Researcher: What is the target, and what is the starting design?

Modeller: The target is a PaREP1 family protein from Sulfolobaceae, and the sequence shown may be one domain of it. The binder is a nanobody. Residues are numbered straight along each chain, not by an antibody scheme.

Target sequence: MPIRDEQTYAKMSYNDFKVAFERLKRGELKLSAWRAYKSLRRMLQSLAMKYDLHRKDTPCAVPKNCMIRVAEELEKYYNGITEMTREALRLFDEWKENYARREDIIKLLKELRFEWISSHLTKEEMNEIEEIKKELENL

Starting design: EVQLVESGGGLVQTGGSLRLSCTASGSISGIPFMGWYRQVPGTQYELVAGIVIKESPDYEDSVKGRFTISRDNAKNTLYLQMNSLKPEDTGMYYCAGESDLWPRESWGQGTQVTVSS

Computed backbone of the complex, before any changes:
């Protein structure tokens, strides 16, 4: 089983964010939506481990069916994380139903708060995120 | 819980080929996503190839044209055909899947691929 920890999830979140943006620019909306959803989910998994809200009996820190409950517990530390989680789950549902709304992808990517996991990211990685967010404002 | 078991890794020379298999303990029909991740030493996990239902397969840029992902729903097996292997492809390869029908994201134990020069 792959080792899962706060930093690994944070790095996966960052990578999924970059790929989601790359797919969005290529017009590959369903692939972008899936990666945007995963970016949020990986961030949530990282934060859940920080606050001991993850499941300890499995390598999967936050199952999909627990995401809202975990987000609600985290809301007191991270204002807006519950609604952001609902937006990510909306993208998952769109993707599962074989579509993806471009505006929903852009909204989530703009709203993702990598400051919340920045202790696990390098300065260069944070700079790349900010560059992507500037480009998202022009879309 | 669906269990995933990878096989087919090994040692191969540059330019060689390997075929990885990932057999699931349950049905993979209708599963929205299955894919292969790898961890090259000193790097993060990356999605090498994925199948999203009703989409063309998605490949990481460095493997496009060399790797082919496929799945056989009748055998509950996901494949990764790896051709023109390079030393940079050396790493641990994991099969993974996610679905509403599975209680959690499933990952295999990994299979080692080593490409010698």
């Amino acid at each position: 089983m792959p080792i899962r920890d706060e930093q690994t999830y944070a790095k996966m979140s960052y990578n999924d964010f970059k790929v989601a943006f790359e797919r969005l620019k290529r017009g590959e909306l369903k692939l972008s939506a899936w990666r945007a959803y995963k970016s949020l989910r990986r961030m949530l998994q990282s934060l859940a481990m920080k606050y001991d809200l993850h499941r300890k009996d499995t390598p999967c820190a936050v199952p999909k069916n627990c995401m809202i409950r975990v987000a609600e517990e985290l809301e007191k530390y991270y204002n807006g994380i519950t609604e952001m989680t609902r937006e990510a789950l909306r993208l998952f549902d769109e993707w599962k139903e074989n579509y993806a709304r471009r505006e929903d992808i852009i909204k989530l990517l703009k709203e993702l708060r990598f400051e919340w996991i920045s202790s696990h990211l390098t300065k260069e990685e944070m700079n790349e995120i900010e560059e992507i967010k500037k480009e998202l404002e022009n879309l | 819980e669906v269990q995933l078991v990878e096989s087919g890794g090994g040692l191969v020379q540059t330019g060689g080929s390997l075929r990885l298999s990932c057999t699931a303990s349950g049905s993979i029909s209708g599963i929205p996503f299955m894919g292969w991740y790898r961890q090259v030493p000193g790097t993060q996990y990356e999605l090498v190839a994925g199948i999203v239902i009703k989409e063309s397969p998605d490949y990481e840029d460095s493997v496009k044209g060399r790797f082919t992902i496929s799945r056989d729903n009748a055998k509950n097996t996901l494949y990764l055909q790896m051709n023109s292997l390079k030393p940079e492809d050396t790493g641990m390869y994991y099969c993974a899947g996610e679905s509403d029908l599975w209680p959690r994201e499933s990952w295999g134990q990994g299979t080692q691929v080593t490409v010698s020069s």

Every structure and every ranking here comes from computation; nobody has yet checked any of it at the bench.

Researcher: How does the starting design sit?

Modeller: It lies across a helical face of the target that is rich in lysine and arginine, with the aromatics W34, F92 and W95 among them. In CDR1, binder P32 and F33 rest against target W95, and F33 also meets W34. In CDR2, V52 sits against target L31 and W95, E55 forms a salt bridge with K30, and D58 forms one with R23. CDR3 is acidic: E98 pairs with target K38 and R41, D100 with K64 and K96, and E105 with K38 and R42. Binder R104 is the exception, a positive charge near the target's R55. At the edge, framework residues Q44, Y45, Y94 and W107 cover target residues such as P2, T8, K11 and M12.

Researcher: Trial 1 changes four CDR2 residues: V52F+K54G+E55G+D58I. Two acids go, and V52 becomes much larger. What happens?

Modeller: It ranks far worse, so the starting design remains the best design so far. The prediction gives no reliable placement for the new side chains, so only the old contacts can be discussed. D58 had its salt bridge with target R23, E55 had one with K30, and V52 lay against L31 and W95. Losing two acids opposite basic residues probably hurts, but four mutations together can't be told apart.

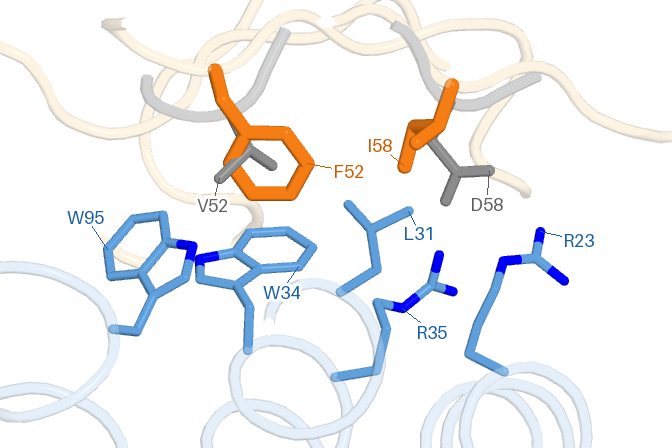
V52F and D58I from trial 1, laid onto the earlier design's pose, with old side chains gray, new ones orange and target residues R23, L31, W34, R35 and W95 blue. Throughout, dashed lines are the polar contacts of just the one model drawn; the discussion ignores those that don't recur across predictions.

Researcher: Trial 2 is V52K+D58S, again on the starting design. It puts a positive charge at 52 and a small polar residue at 58. How does it do?

Modeller: Predicted affinity falls by a large margin, and the mutations are dropped. Again the new residues have no trustworthy pose. A likely reason is charge: lysine adds a positive group to a basic face, while serine can't replace the salt bridge from D58 to target R23. The pair doesn't show which change matters more.

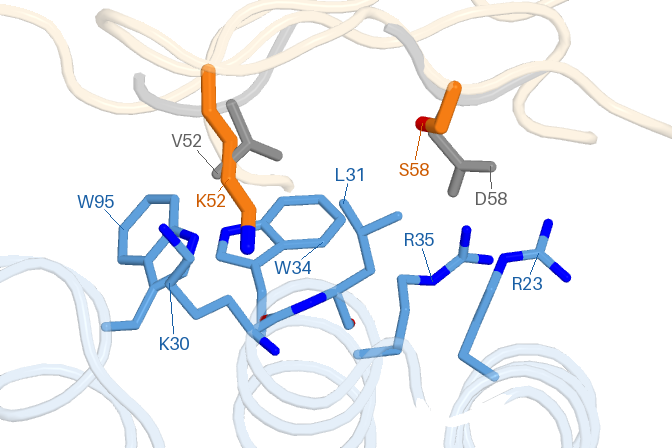
V52K and D58S from trial 2, laid onto the earlier design's pose, near target R23, K30, L31, W34, R35 and W95.

Researcher: Trial 3 is P32D+I53S. It places an acid in CDR1 and swaps a greasy CDR2 residue for a small polar one. Where does it land?

Modeller: It comes out far ahead in the prediction, and both mutations are carried forward. P32 only rested against target W95. D32 keeps that contact, reaches K96 and forms a salt bridge with it. I53 had little more than a brush with target N98, whereas S53 lies against W95. Elsewhere, D100 loses its salt bridge with K64 and its contact with F92. The new acid beside a lysine is a plausible source of the gain, though the two mutations aren't separated.

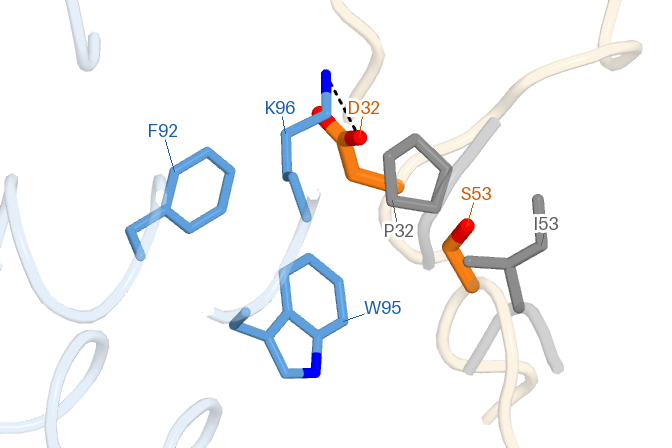
P32D and I53S from trial 3, beside target F92, W95 and K96.

Researcher: Trial 4 makes one change in CDR3: E105G. The side chain disappears altogether. What is the effect?

Modeller: The variant is predicted to bind far more weakly, so E105 stays. In the best design so far, E105 forms salt bridges with target K38 and R42. G105 has only slight contact with T58 and C60. Several contacts shift elsewhere, including a regained salt bridge from D100 to K64, but they don't make up for the change. Since this is a single mutation, the drop can be assigned to it, and the lost negative charge is the likely reason.

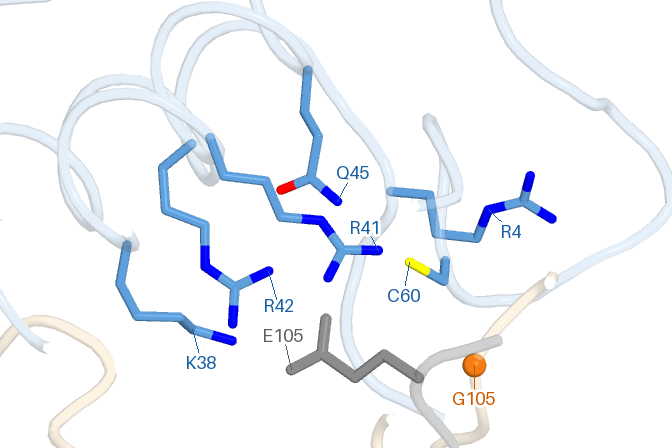
E105G from trial 4, near target R4, K38, R41, R42, Q45 and C60.

Researcher: Trial 5 turns to the end of CDR2 with D58N+Y59V. Asparagine is close to aspartate in size but carries no charge. Is that enough?

Modeller: Apparently not: the double mutation ranks far worse and isn't kept. D58 now pairs with both target R23 and R35 and lies against L31, while the backbone of Y59 hydrogen-bonds to R23. Neither new residue is placed with confidence. The lost charge at 58 may explain much of the drop, but V59 could contribute too.

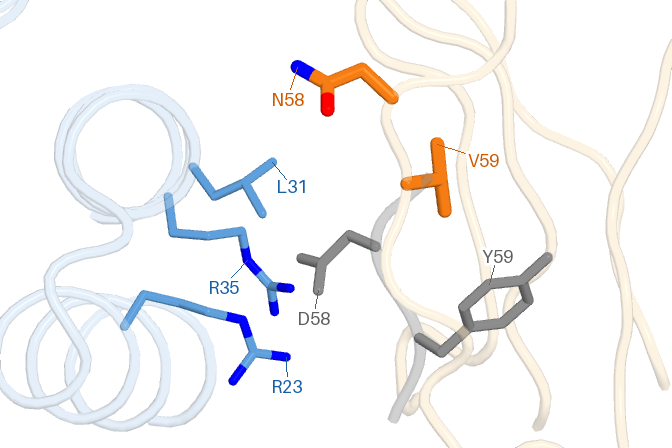
D58N and Y59V from trial 5, laid onto the earlier design's pose, near target R23, L31 and R35.

Researcher: Trial 6 is S53G, which removes the side chain that arrived in trial 3. What does the prediction say?

Modeller: Predicted affinity rises, and G53 joins the best design so far. The contacts don't really explain it. S53 rested against target W95, and G53 only grazes it. Binder Y37 does gain a contact with target M12. Perhaps a small serine offered little to a tryptophan, so giving it up costs little. What is clear is that the single mutation ranks better.

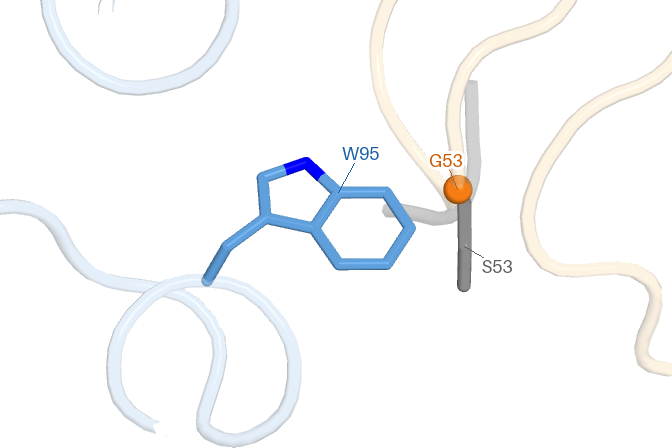
S53G from trial 6, beside target W95.

Researcher: Trial 7 returns to CDR3 with E105D. The charge stays and the side chain gets shorter. Does that hold up?

Modeller: The shorter acid ranks worse, though the drop is smaller than for E105G, and E105 is retained. Glutamate bridges target K38 and R42. Aspartate bridges R41 instead, and both lie against C60. The likely lesson is that charge matters here and so does length, since the shorter acid doesn't keep the original pair of partners.

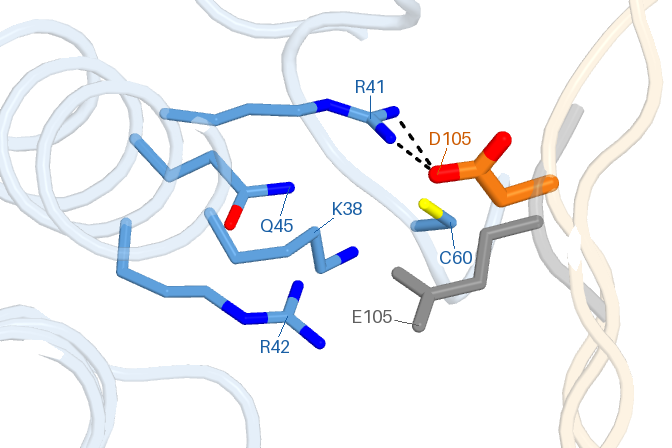
E105D from trial 7, near target K38, R41, R42, Q45 and C60.

Researcher: Trial 8 is D58W on its own, a large aromatic in place of the CDR2 acid. How does it fare?

Modeller: It falls far behind in the prediction, and D58 is kept. W58 has no dependable pose, so its contacts can't be read. D58 had its salt bridge with target R23 and rested against L31. This trial isolates position 58, and the simplest inference is that an uncharged side chain can't replace an acid facing arginine.

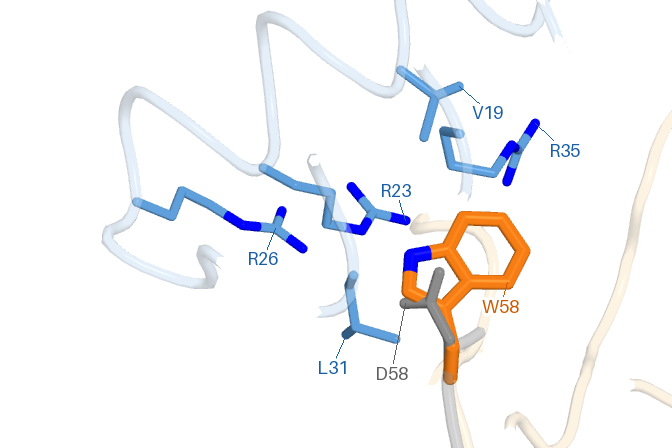
D58W from trial 8, laid onto the earlier design's pose, near target V19, R23, R26, L31 and R35.

Researcher: Trial 9 tests V52E alone. The target face is basic, so could an acid work at 52 as well?

Modeller: Predicted affinity decreases, and V52 stays. Valine touches target L31, W34 and W95. Glutamate still meets the two tryptophans but loses L31, and it forms no salt bridge. Binder D32 and Q44 each gain a contact elsewhere, without rescuing the ranking. A charged side chain probably suits this greasy spot poorly, even on a basic face.

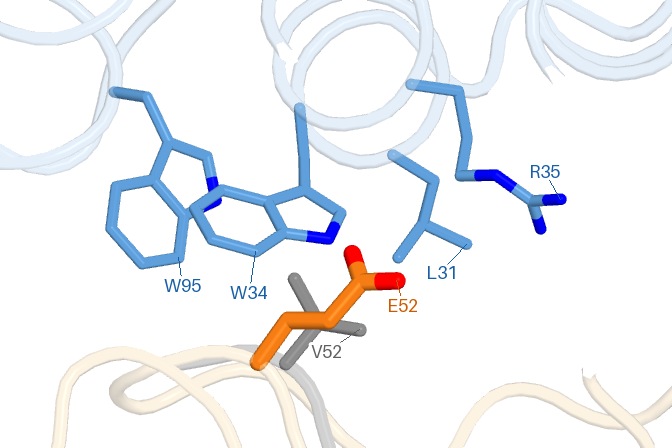
V52E from trial 9, near target L31, W34, R35 and W95.

Researcher: Trial 10 combines V52F+E55D+D58I in CDR2 with E98D in CDR3. What comes of it?

Modeller: The combination ranks far worse, and none of it is carried forward. No new side chain is placed reliably. Before the change, D58 pairs with target R23, E55 with K30, and E98 with K38 and R41. The loss of charge at 58 is a reasonable suspect, given what D58W did alone, but the share of the other three is unknown.

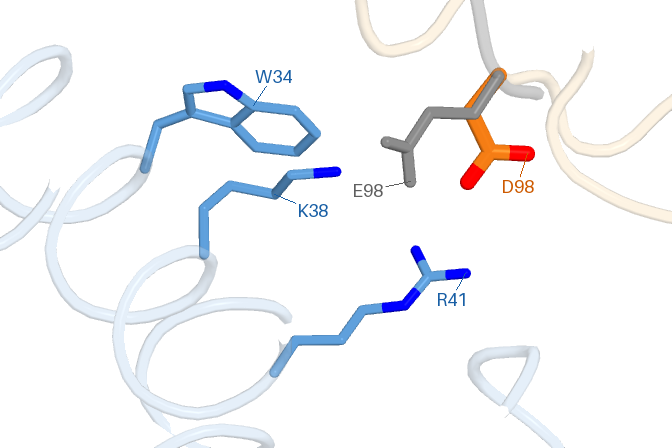
E98D from trial 10, laid onto the earlier design's pose, near target W34, K38 and R41.

Researcher: Trial 11 also has four mutations: G30A+D32N in CDR1, E55D in CDR2 and R104N in CDR3. Two of them alter charge. Which way does it go?

Modeller: It comes out ahead in the prediction, and all four are carried forward. D32 had a salt bridge with target K96. N32 has a hydrogen bond to K96 instead and touches W34, F92 and W95. D55 loses the contacts E55 had with K30 and L31, and A30 makes only slight contact with K96. R104 sat near the target's R55, positive against positive. N104 hydrogen-bonds to T58 and rests against C60 and P63. Relief of that repulsion may help, but no single mutation can be given the credit.

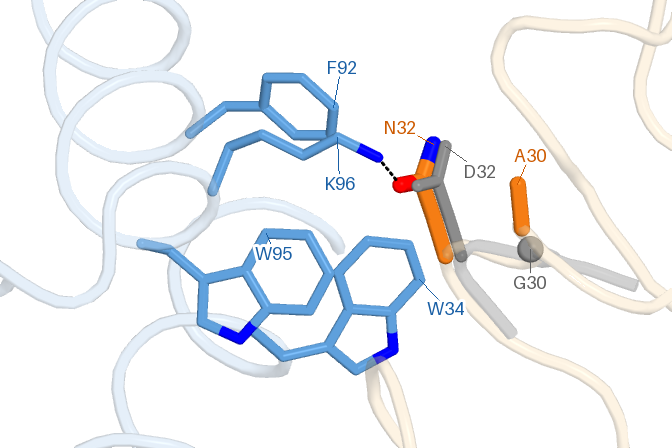
D32N and G30A from trial 11, near target W34, F92, W95 and K96.

Researcher: Trial 12 is N32Y+Y59A. It adds an aromatic in CDR1 and trims one in CDR2. What is the result?

Modeller: The pair is predicted to bind more weakly, so N32 and Y59 stay. Y32 still lies against target F92, W95 and K96, but it loses W34 and the hydrogen bond to K96. At 59 the bond to target R23 comes from the backbone, and it survives the change to alanine. The lost polar contact at 32 may matter, though Y59A isn't ruled out.

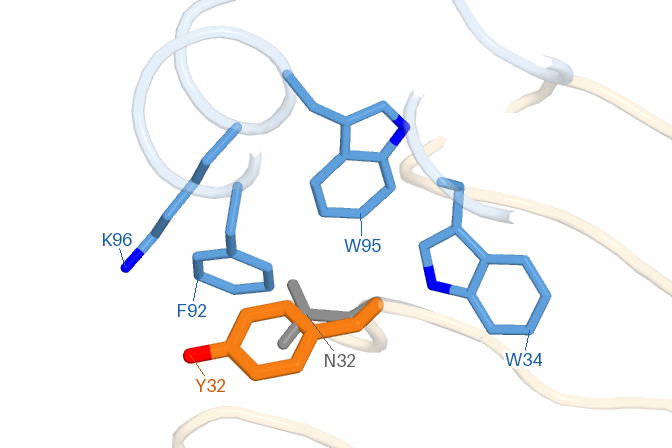
N32Y from trial 12, near target W34, F92, W95 and K96.

Researcher: Trial 13 is N32E+G53S+E98D+N104R. It spans all three CDRs, and two positions return to residues seen earlier. How does it rank?

Modeller: Far worse, and the best design so far is unchanged. E32 gains a salt bridge with target K96 but loses its contacts with W34, F92 and W95. S53 gains a hydrogen bond to K30. D98 keeps R41 but drops K38, and R104 is again near the target's R55. The returning repulsion is one plausible cost among several, and the trial can't divide the blame.

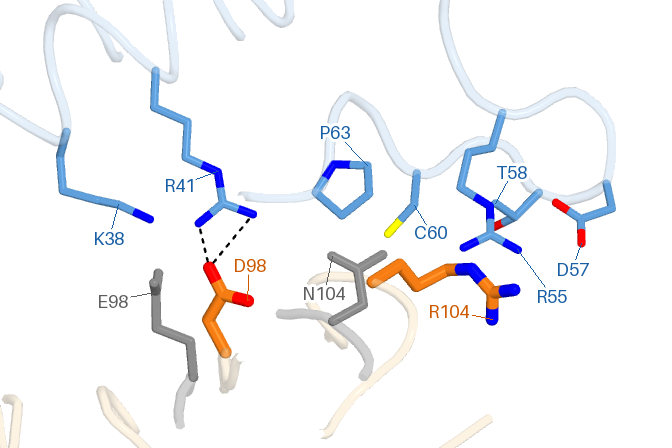
N104R and E98D from trial 13, near target K38, R41, R55, D57, T58, C60 and P63.

Researcher: Trial 14 is N32A+D58Y, a small residue in CDR1 and an aromatic in CDR2. What then?

Modeller: Predicted affinity drops sharply, and both originals are kept. Neither new side chain has a pose worth reading. N32 had its hydrogen bond to target K96 and its aromatic neighbours, and D58 had salt bridges with R23 and R35. Tyrosine, like the other replacements tried at 58, lacks the negative charge, which probably accounts for part of the loss. The effect of N32A stays unresolved.

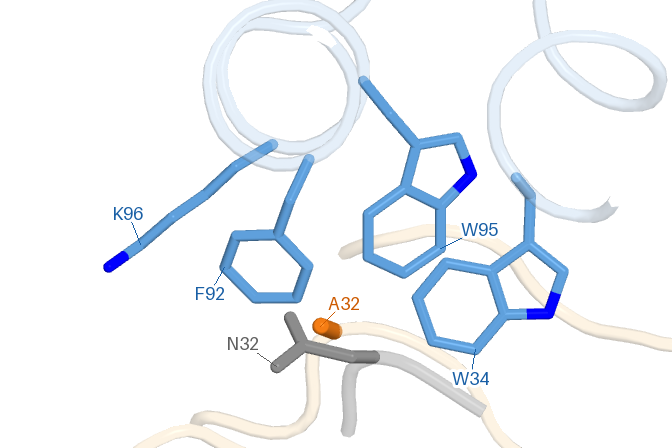
N32A from trial 14, near target W34, F92, W95 and K96.

Researcher: Trial 15 is F33L+G53R. It swaps an aromatic for an aliphatic in CDR1 and adds a long positive residue in CDR2. Does the binder gain?

Modeller: No, it ranks far worse, and neither mutation is kept. L33 still touches target W34. The side chain of R53 hydrogen-bonds to the backbone of target K96 and lies along that residue. Meanwhile N32 loses its hydrogen bond to K96 and its contacts with W34 and F92. A positive side chain crowding a lysine is a likely problem, though F33L may add to it.

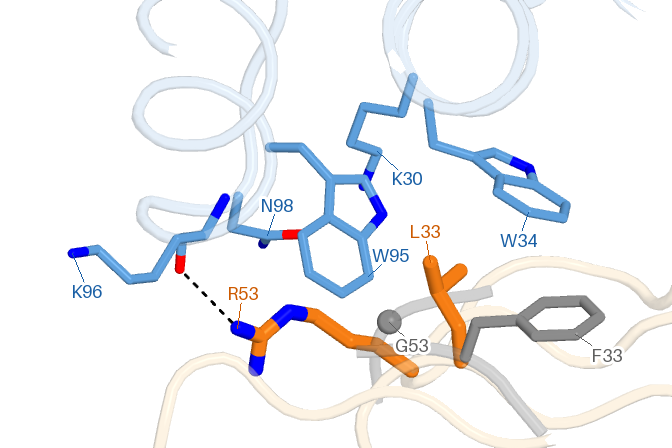
F33L and G53R from trial 15, near target K30, W34, W95, K96 and N98.

Researcher: Trial 16 is N32E+G53I+P103L+N104Y, with an acid in CDR1 and larger greasy or aromatic residues in CDR2 and CDR3. Where does it come out?

Modeller: Far behind in the prediction, so nothing carries over. On paper the contacts look generous: E32 bridges target K64 and K96, I53 rests against W95, and Y104 touches T58, C60 and P63. Position 103 hardly changes. Y104 does lose the hydrogen bond to T58, but the contacts don't account for so large a drop.

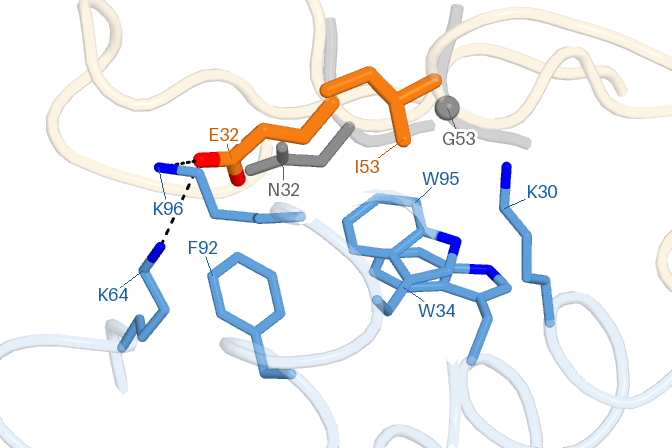
N32E and G53I from trial 16, near target K30, W34, K64, F92, W95 and K96.

Researcher: Trial 17 is F33W+V52G+P57F+P103Y. Three positions gain aromatic bulk, and 52 loses its side chain. What is the outcome?

Modeller: The set ranks worse, and the best design so far stands. W33 touches both target W34 and W95, and K54 gains a salt bridge with target E97. Against that, G52 gives up L31 and W34, and N32 loses W34 and W95. F57 and Y103 add little. Less greasy contact at 52 may be part of the cost, but the four mutations remain entangled.

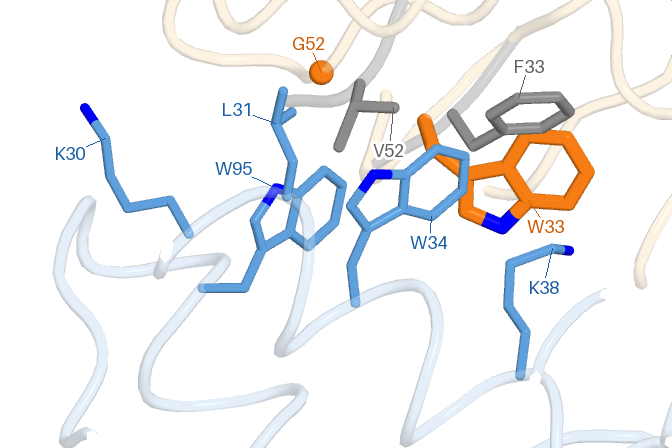
V52G and F33W from trial 17, near target K30, L31, W34, K38 and W95.

Researcher: Trial 18 is N104H alone in CDR3, one polar side chain for a larger one. Any difference?

Modeller: It ranks about the same, so N104 is kept. H104 loses the hydrogen bond to target T58 but still touches T58, C60 and P63, and adds P59. The extra contact may roughly offset the lost bond.

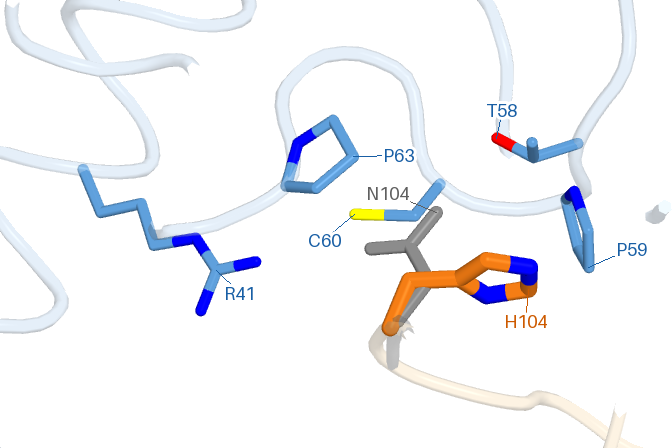
N104H from trial 18, near target R41, T58, P59, C60 and P63.

Researcher: Which design is the overall best, then?

Modeller: The one that emerged from trial 11. Relative to the start it carries G30A+P32N+I53G+E55D+R104N, and it ranks far better than the starting design.

Final design: EVQLVESGGGLVQTGGSLRLSCTASGSISAINFMGWYRQVPGTQYELVAGIVGKDSPDYEDSVKGRFTISRDNAKNTLYLQMNSLKPEDTGMYYCAGESDLWPNESWGQGTQVTVSS

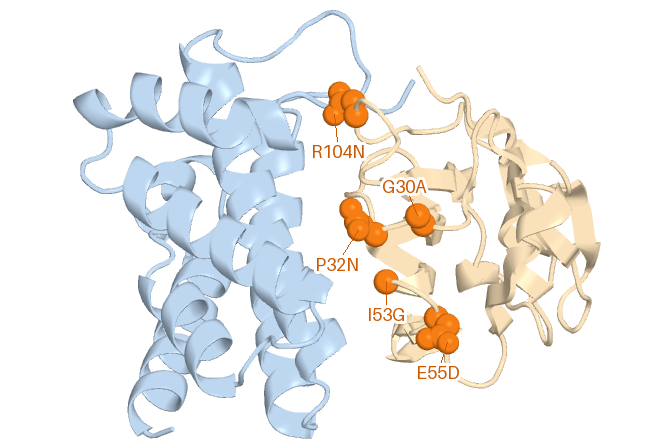
The whole final complex, with the target pale blue, the binder pale orange and the side chains that differ from the start shown as orange spheres.

Researcher: What does this target want from a binder?

Modeller: Above all, the predictions favor acids placed against its basic helices. D58 is the firmest case: all five replacements tried there rank far worse, and D58W does so alone. It faces target R23 and R35. E105, facing K38 and R42, is also well supported, since glycine ranks far worse and the shorter aspartate worse, each as a single mutation. E98 pairs with K38 and R41 and is worth keeping, but E98D was only tried in company.

Between those charges, the predictions favor a compact greasy residue at 52, against target L31, W34 and W95. V52E ranks worse alone; phenylalanine, lysine and glycine were tried only in combinations that lost ground. F33 belongs to the same aromatic patch, and its replacements, too, were never isolated.

At 32, a polar side chain that reaches K96 while touching the aromatics looks best. Aspartate and then asparagine arrived in combinations that ranked better, while glutamate, tyrosine and alanine came in ones that ranked worse, so a salt bridge there isn't enough by itself. At 53, glycine beats serine in a direct comparison; arginine and isoleucine appeared only in losing combinations. At 104, an uncharged polar residue seems suitable, with asparagine and histidine about equal. Arginine there sits near the target's R55 and is better avoided, though it was never tested alone.

What to avoid, then, is removing the acids at 58 and 105, adding positive charge against this basic face, or putting a charge into the greasy spot at 52. A longer list of contacts isn't a safe guide either: S53G ranks better with less contact at its own position, and trial 16 ranks far worse despite new salt bridges.